Antibody Fv variants against a ParE-like toxin domain

An arginine on the helix near the N-terminus is the most distinctive residue of this site, a long, charged side chain beside a patch of leucines. It belongs to the ParE-like toxin domain-containing protein of Acidithiobacillus caldus. All structures and binding changes described here came from a computational model, and none was measured.

Target sequence: MCILPHAALRKKAENALLGIIRDGQPYTAFSGKRMGYDRRIISVPIGRGWRLLLKEREDKSKVVLSLLSHESYNRARPR

Starting Fv: VH: EVQLVESGGGLVQPGGSLRLSCAASGFNPNYNTAHWVRQAPGKGLEWVAATYVLFGQTTYADSVKGRFTISADTSKNTAYLQMNSLRAEDTAVYYCARSLGFFSLLIEYWGQGTLVTVSS VL: DIQMTQSPSSLSASVGDRVTITCRASQSIDDYLAWYQQKPGKAPKLLIYSASTLQSGVPSRFSGSRSGTDFTLTISSLQPEDFATYYCQQYDYGVTFGQGTKVEIK

This is the structural model for those sequences.
């Protein structure tokens, strides 16, 4: 449905993803948090309306799961 | 040495369907945004659709919403445009284009275009 | 929603002339503005991005500037290969092209 609506927000998302995946920066530097329902999943806020989800593998590498709007993120969360 | 090779253009009747393909090489298949941009004969550039190829998020121009679907297969480094319910005003050269980066909309690379003619 | 208005629609110039083309955004787009050159039968080619940053391989006679929502492409000394149509493109809020400016031989 939607892409990130403004260039500044897209740049923020780009920087977070490159910082974590390519450059090895800690996800907490981008206000990321592990999820309570699955500690392997890391949620990184992108502005007020979006979340970037990453999954940490056993070797500590991180892979991209999804980019969700706030509304889609709340619907996708398991109970 | 970026290469974008378009295919699938041709002549089609109004109401018909066509699928365009854009095979790409020379950049990371996950680090790009794919676009389709069209140009009607003698007219300016009109953006049609984009997708963040890694995530599958899509966006469309109002003129094509509900009729066109952009998609990508990162394993083949290929983007597609499925065009349904075609109209005469869809007649144009269709360019495949790419932005480098996961979310960038700055168009940096263009294919040479494929002509779609919608005519009775 | 964002309209990009180019001016002029066409112009005639001689080799060696200084040429300016203007593009106005209907609302603020910060610096997220690109310029493209298109020759007949060819795909567009990126010249300038971020309003004023010259793309690699583009001659230094091309430059871009911004004043508020007004953006200018300048060719300091027009060359024979510069006769083409030029488009601005905003990439802040979606993607929108200007209608183009055709630069012709006088």
């Amino acid at each position: 449905m939607c892409i990130l609506p403004h260039a500044a927000l897209r740049k923020k998302a780009e920087n977070a993803l490159l910082g974590i995946i390519r450059d090895g920066q800690p996800y907490t530097a981008f206000s990321g948090k592990r999820m309570g329902y699955d500690r392997r999943i890391i949620s990184v806020p992108i502005g007020r309306g979006w979340r970037l989800l990453l999954k940490e593998r056993e070797d500590k590498s991180k892979v991209v799961l999804s980019l969700l709007s706030h509304e889609s993120y709340n619907r996708a969360r398991p109970r | 040495e970026v290469q974008l090779v378009e295919s699938g253009g041709g002549l089609v009747q109004p109401g018909g369907s066509l699928r365009l393909s854009c095979a790409a090489s020379g950049f990371n298949p996950n680090y790009n945004t794919a676009h389709w941009v069209r140009q009607a004969p003698g007219k300016g550039l009109e953006w049609v659709a984009a997708t963040y190829v890694l995530f599958g998020q899509t966006t469309y121009a109002d003129s094509v919403k509900g009729r066109f679907t952009i998609s990508a297969d990162t394993s083949k480094n290929t983007a597609y445009l499925q065009m349904n319910s075609l109209r005469a005003e869809d007649t144009a050269v269709y360019y495949c284009a790419r932005s480098l980066g996961f979310f960038s909309l700055l168009i940096e690379y263009w294919g040479q275009g494929t002509l779609v003619t919608v005519s009775s | 929603d964002i309209q990009m208005t180019q001016s002029p629609s066409s112009l005639s110039a001689s080799v060696g002339d200084r040429v300016t083309i203007t593009c106005r955004a209907s609302q603020s787009i910060d610096d997220y503005l690109a310029w493209y050159q298109q020759k007949p039968g060819k795909a567009p080619k990126l010249l300038i991005y971020s309003a004023s940053t010259l793309q690699s391989g583009v001659p230094s006679r091309f430059s871009g500037s911004r004043s508020g929502t007004d953006f200018t492409l300048t060719i300091s000394s027009l060359q024979p290969e510069d006769f083409a149509t030029y488009y601005c493109q905003q990439y802040d809020y979606g993607v929108t092209f200007g209608q183009g400016t055709k630069v012709e031989i006088k």

HC and LC mark the binder's heavy and light chains, numbered sequentially along each, and residues without either label are the target's. The site comprised the N-terminal loop (M1 to H6), a helical stretch (A7 to L18, including that arginine, R10) and strand residues such as L52, V64, S66 and L67. At the start, CDR-H2 lay against the loop and strands, CDR-H3 against the helix, and the light chain near the junction of loop and helix.

1. Predicted affinity after HC F103->M was far lower than for the starting design. In CDR-H3, the phenylalanine had contacted L4, R10, A13, E14, L17 and L67, bridging loop, helix and strand, while its backbone hydrogen-bonded to E14. The methionine variant had no reliable pose. A flexible chain probably filled this space less well than a broad ring. The starting design remained the current lead.

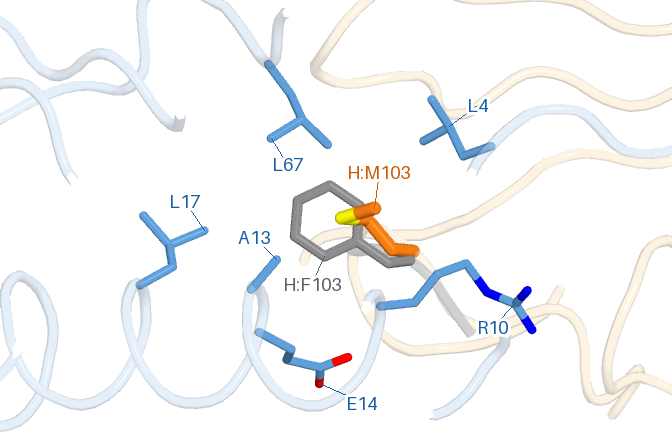
HC F103->M with target L4, R10, A13, E14, L17 and L67; in the close-ups, old side chains are gray, new ones orange and target residues blue. Here and below, any dashes link polar atoms that lie close in one sampled model; the text goes by what most predictions agree on, which may be fewer bonds.

2. In the model, HC F102->Y left the binder about as sticky toward the target as the current lead. Tyrosine kept this CDR-H3 position's backbone hydrogen bond to E14 and its packing against E14, L17 and L18. The added hydroxyl found no new partner, and the edit was not kept.

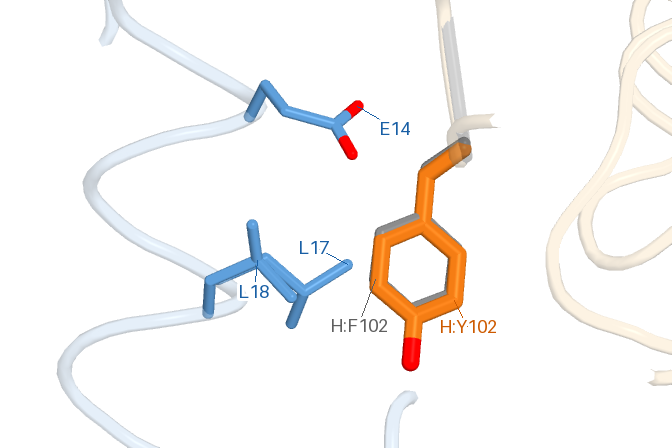
HC F102->Y with target E14, L17 and L18.

3. What HC F102->L/HC L105->I produced was far weaker predicted binding. The pair removed the ring lying on E14, L17 and L18 and reshaped the side chain resting on R10. Both replacements were hydrophobic, yet no dependable pose emerged, so shape may have mattered as well. The loss could not be assigned to either edit, and both were dropped.

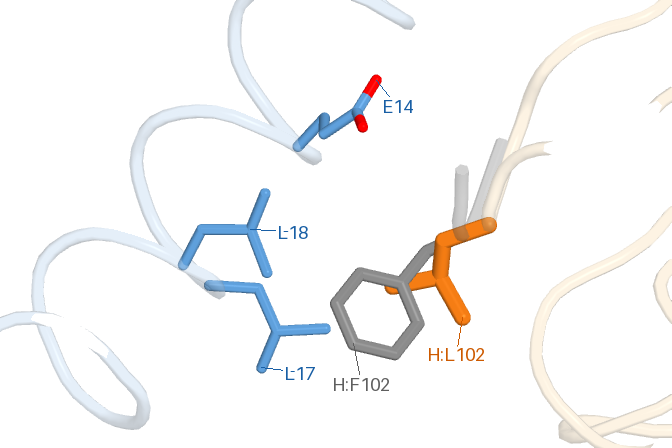
HC F102->L with target E14, L17 and L18.

4. The modelled interface for HC Y52->F/HC F102->Y was about as good as the current lead's. Without its hydroxyl, HC 52 in CDR-H2 lost its hydrogen bond to the L4 backbone, and it packed on I3 and R10 instead of I3 and L67. HC Y102 kept the phenylalanine's contacts, while HC Q57 lost its bond to the L67 backbone and HC F103 left L17. The contacts did not explain why these losses cost so little. Neither edit was kept.

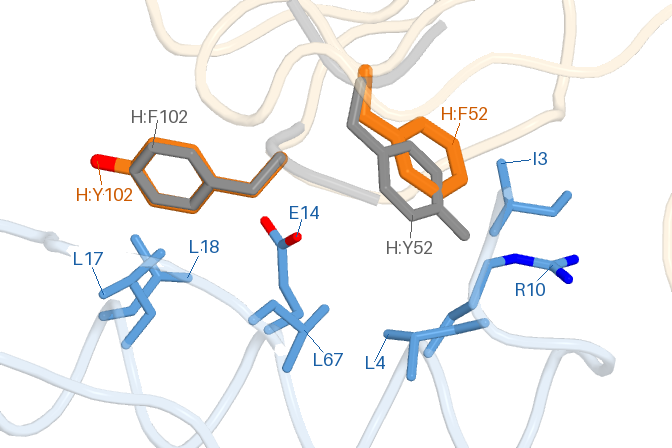
HC Y52->F/HC F102->Y with target I3, L4, R10, E14, L17, L18 and L67.

5. With HC G101->D/LC D92->Y in place, predicted binding was far weaker than for the current lead, and the pose was unresolved. The glycine had grazed E14, so an aspartate there risked charge repulsion. LC D92, in CDR-L3, had packed on A7 and hydrogen-bonded to A7 and R10, in a spot that a bulky ring might crowd. Either edit could have been responsible, and both were discarded.

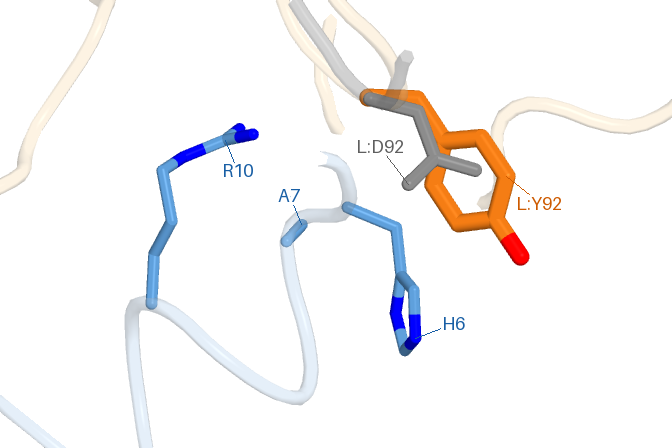
LC D92->Y with target H6, A7 and R10.

6. Computed affinity following HC Y52->L/HC L100->E turned out higher. Leucine still packed on I3 but gave up the tyrosine's contact with L67 and its bond to the L4 backbone, and HC F55 lost L17. HC 100, in CDR-H3, made no consistent target contact before or after. The contacts therefore did not account for the gain, and neither edit could be credited alone. This variant became the current lead.

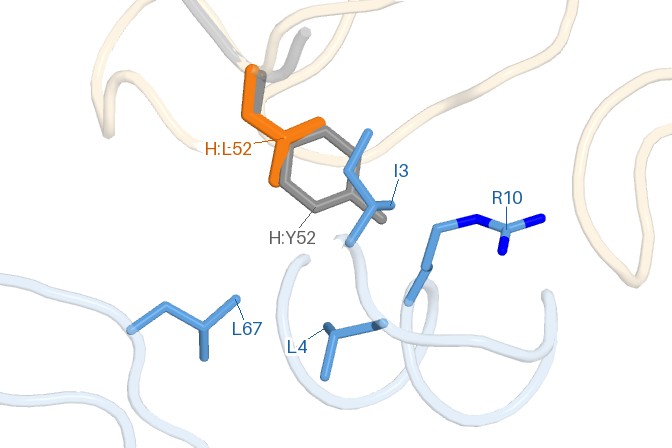
HC Y52->L with target I3, L4, R10 and L67.

7. HC L52->K/HC L105->M rendered the binder far less sticky in the prediction. Lysine left I3 and only brushed L4, while methionine still lay on R10. Packing also disappeared between HC L54 and V64, HC F55 and S66, and LC Y93 and P5. A positive charge among hydrophobic residues and near R10 was a plausible cause, though it was not tested alone. The pair was set aside.

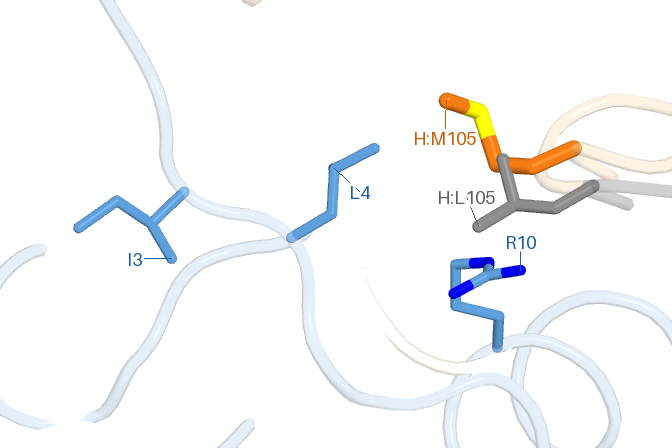
HC L105->M with target I3, L4 and R10.

8. HC T58->R produced essentially unaltered binding in the model. The CDR-H2 threonine had only skimmed M1 and I3, and arginine only skimmed I3. The position seemed too peripheral for a longer, charged side chain to matter, and threonine stayed.

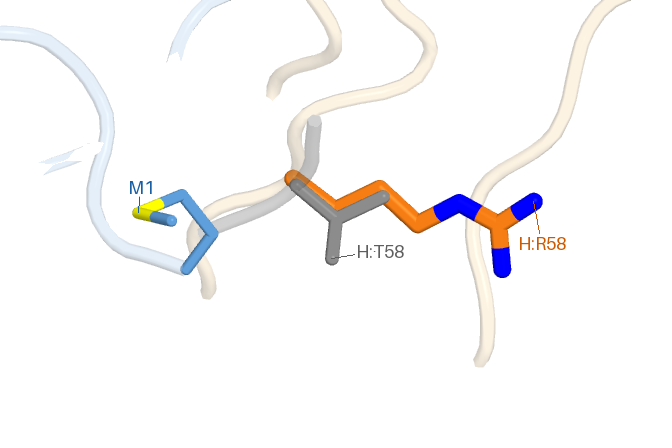
HC T58->R with target M1.

9. For HC G101->E/HC F103->H, the predicted interface was far worse than the current lead's, and the Fv docked differently. Histidine abandoned the phenylalanine's contacts, including backbone bonds to R10 and E14, to pack on L53 and hydrogen-bond to S66. Glutamate lay loosely by Y37. A polar ring in a largely hydrophobic pocket, an acid beside E14, or both may have disfavored the earlier pose. Neither was kept.

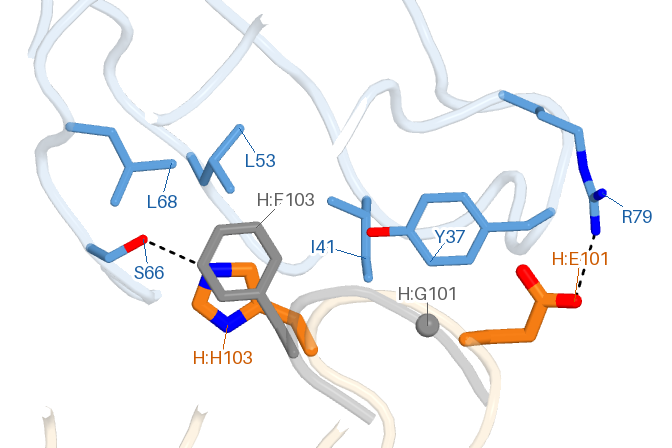
HC G101->E/HC F103->H with target Y37, I41, L53, S66, L68 and R79, the earlier binder overlaid on the variant's pose.

10. With HC T59->Q/HC F102->I in place, modelled binding was weaker than for the current lead. Glutamine exchanged a marginal CDR-H2 contact with I3 for marginal ones with C2 and L4. Isoleucine retained the backbone bond to E14 and the packing on E14, L17 and L18. It may have covered them less fully than a ring, but the contacts showed no clear cause. Both edits were dropped.

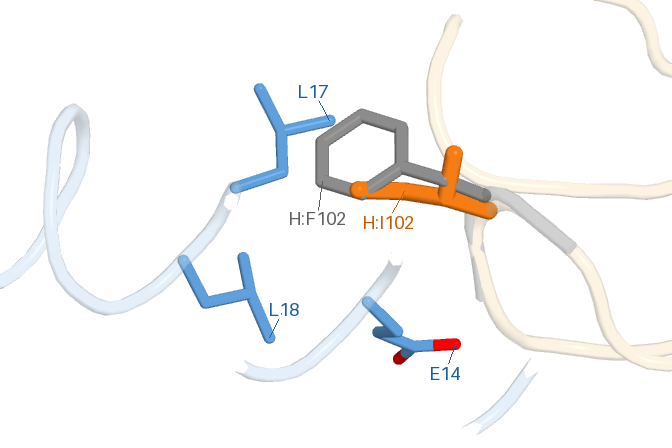
HC F102->I with target E14, L17 and L18.

11. Affinity following HC L52->W/HC F103->M was predicted to be lower. Tryptophan packed on L4 and R10 instead of I3. Methionine kept the backbone bonds to R10 and E14 and touched R10, A13, L17 and L67, but no longer packed on L4 or E14. HC T59 gained L4, and LC Y93 lost P5. The reduced coverage by methionine fitted variant 1, although tryptophan may have contributed. The current lead stood.

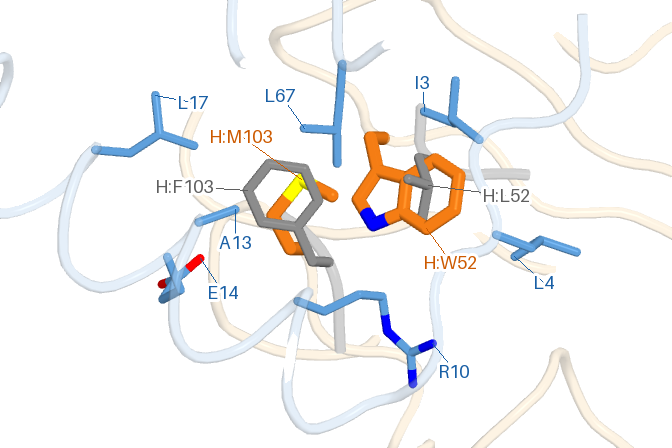
HC L52->W/HC F103->M with target I3, L4, R10, A13, E14, L17 and L67.

12. By the model's estimate, HC Q57->N made the binder stickier. The CDR-H2 glutamine had hydrogen-bonded to the L67 backbone. Asparagine, one methylene shorter, kept that bond, added another to the C2 backbone and packed on L67, while HC F55 regained L17. The shorter amide apparently sat at the right distance to link the target's N-terminal loop and strand. This variant became the current lead.

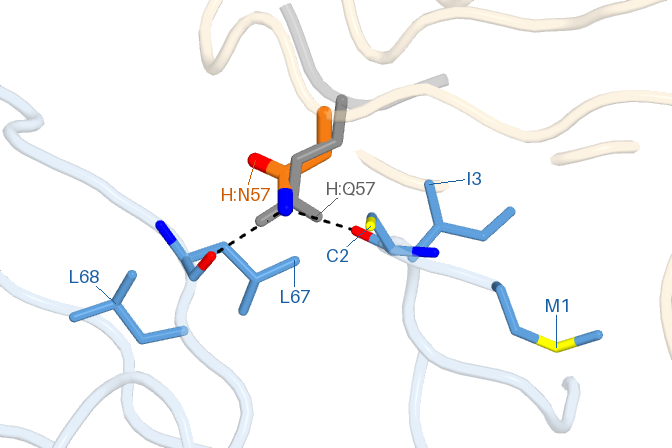
HC Q57->N with target M1, C2, I3, L67 and L68.

13. What HC L105->K/LC Y32->S yielded was far weaker computed binding, in a different pose. The leucine had packed on I3 and R10, whereas lysine found no lasting contact. In CDR-L1, the tyrosine had rested on A7 and K11, whereas serine hydrogen-bonded to K55. Repulsion from R10 and loss of the ring were both plausible causes. Neither edit went forward.

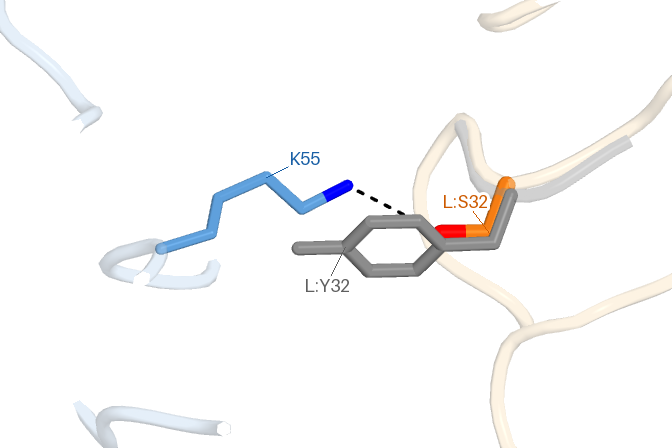
LC Y32->S with target K55, the earlier binder overlaid on the variant's pose.

14. The modelled interface for LC Y32->F was worse than the current lead's. Phenylalanine still packed on A7 and K11, and the differences appeared elsewhere. HC L52 moved from I3 to L4, HC N57 and HC T59 picked up L4, and HC N57 lost its C2 bond and L67 packing. That rearrangement may have been the cost, though its link to the missing hydroxyl was unclear. Tyrosine stayed.

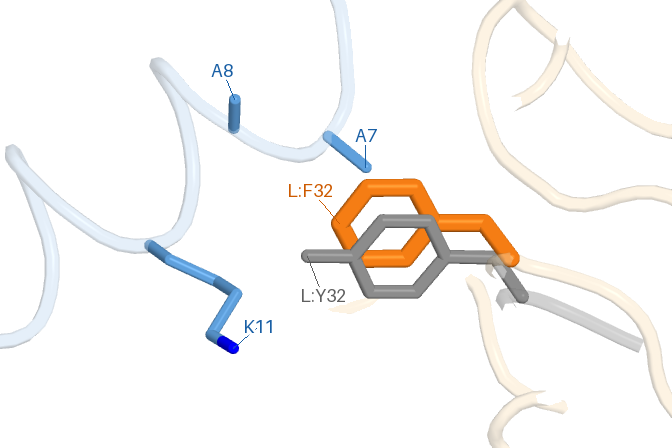
LC Y32->F with target A7, A8 and K11.

15. With LC D92->N in place, predicted binding was weaker than for the current lead. The neutral amide preserved the hydrogen bonds to A7 and R10. As in variant 14, however, HC L52 slid from I3 to L4 and HC N57 lost its C2 bond and L67 packing, while HC N57 and HC L105 gained L4. Aspartate's charge may have suited the start of the helix and the nearby R10, and it was retained.

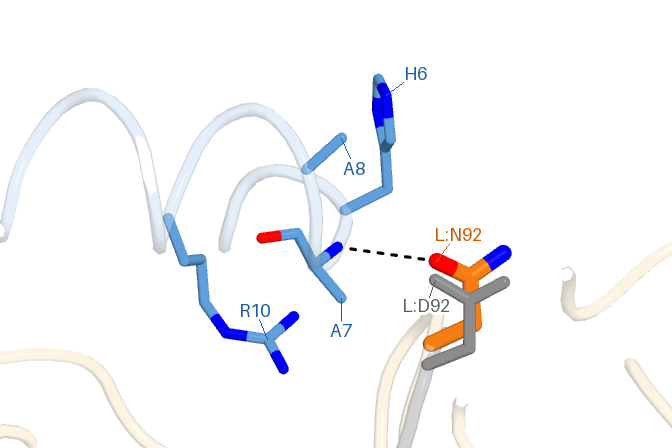
LC D92->N with target H6, A7, A8 and R10.

16. Computed affinity after HC N57->F came out lower. The ring packed on I3 and L4 but could not replace the amide's bonds to the C2 and L67 backbones. HC L52 shifted from I3 to L4, and HC F55 lost target L52 and L67. LC D92 gained a hydrogen bond and packing with H6, apparently too little to compensate. Asparagine stayed.

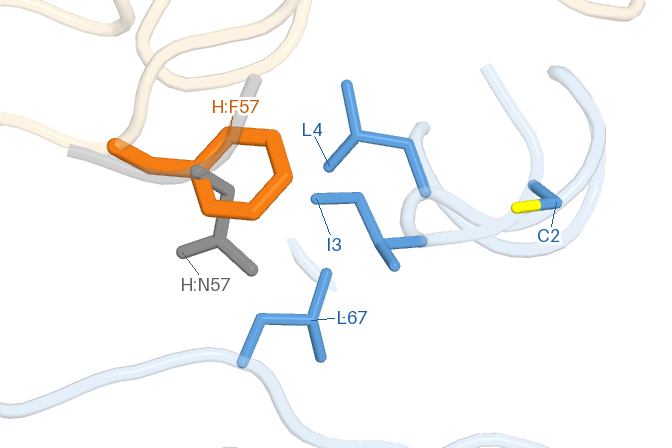
HC N57->F with target C2, I3, L4 and L67.

17. HC T59->I/HC G101->A left the binder far less sticky in the model. Isoleucine kept I3 and added M1. Alanine, like glycine, only grazed E14, but HC Y31 in CDR-H1 lost the hydrogen bond and packing it had with E14. Even a methyl group at HC 101 may have disturbed that region, though the edit was not isolated. The pair was dropped.

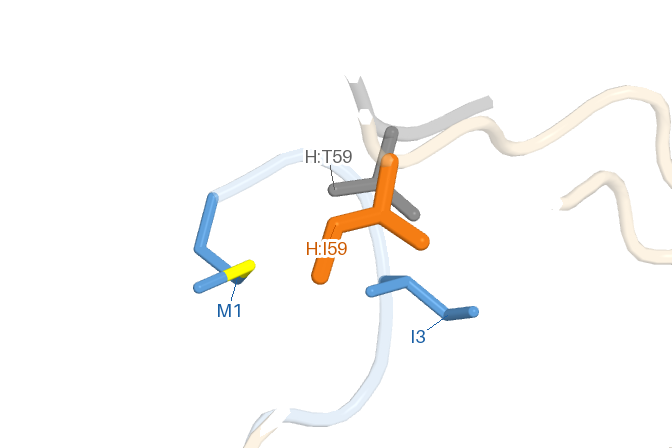
HC T59->I with target M1 and I3.

18. HC L52->Y/LC Y93->F produced tighter predicted binding. The restored tyrosine kept I3 and recovered both the L67 packing and the hydrogen bond to the L4 backbone. In CDR-L3, phenylalanine stayed on H6 but lost P5. The recovered contacts offered a possible explanation, but the edits were not separated, and variant 6 had improved while losing those same contacts. Both edits were kept.

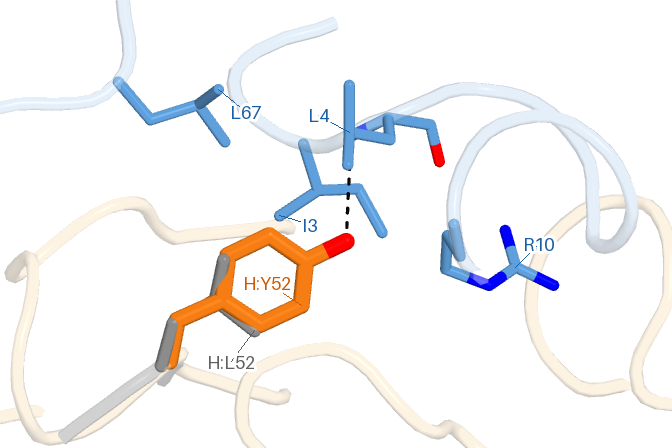
HC L52->Y with target I3, L4, R10 and L67.

Variant 18 was the best design overall, with a confidently modelled interface and far stronger predicted binding than the start. Its net edits were HC Q57->N/HC L100->E/LC Y93->F, of which only the first had been tested alone.

Final Fv: VH: EVQLVESGGGLVQPGGSLRLSCAASGFNPNYNTAHWVRQAPGKGLEWVAATYVLFGNTTYADSVKGRFTISADTSKNTAYLQMNSLRAEDTAVYYCARSEGFFSLLIEYWGQGTLVTVSS VL: DIQMTQSPSSLSASVGDRVTITCRASQSIDDYLAWYQQKPGKAPKLLIYSASTLQSGVPSRFSGSRSGTDFTLTISSLQPEDFATYYCQQYDFGVTFGQGTKVEIK

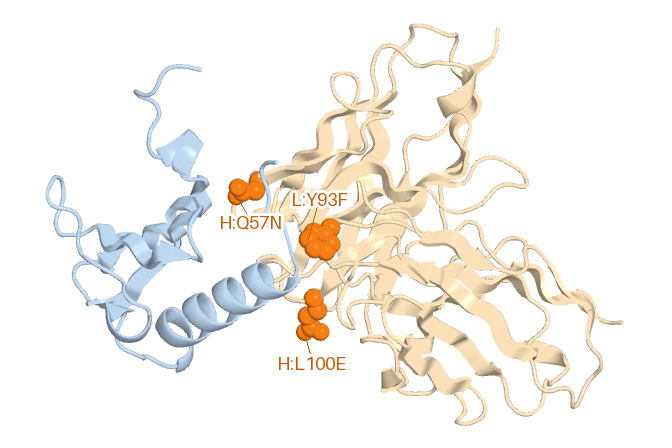
The final complex, with the target in pale blue, the binder in pale orange and the side chains that differ from the start as orange spheres.

The predictions favored aromatic rings over the target's hydrophobic patch: HC F103 between L4, the helix and L67, and phenylalanine or tyrosine at HC 102 on L17 and L18. HC L54 and HC F55 covered the strands but were never edited. Around this core, the model preferred a short amide at HC 57 bonding to the C2 and L67 backbones, aspartate at LC 92 by A7 and R10, and tyrosine at LC 32. Every lead had tyrosine or leucine at HC 52 against I3, and leucine at HC 105 against R10.

The predictions argued against replacing HC F103, putting a ring at HC 57, or assuming that a conservative light-chain edit would leave the heavy-chain contacts intact. Lysine at HC 52 or HC 105 and any of the side chains tried in place of HC G101 also looked best avoided, though that evidence came only from paired edits.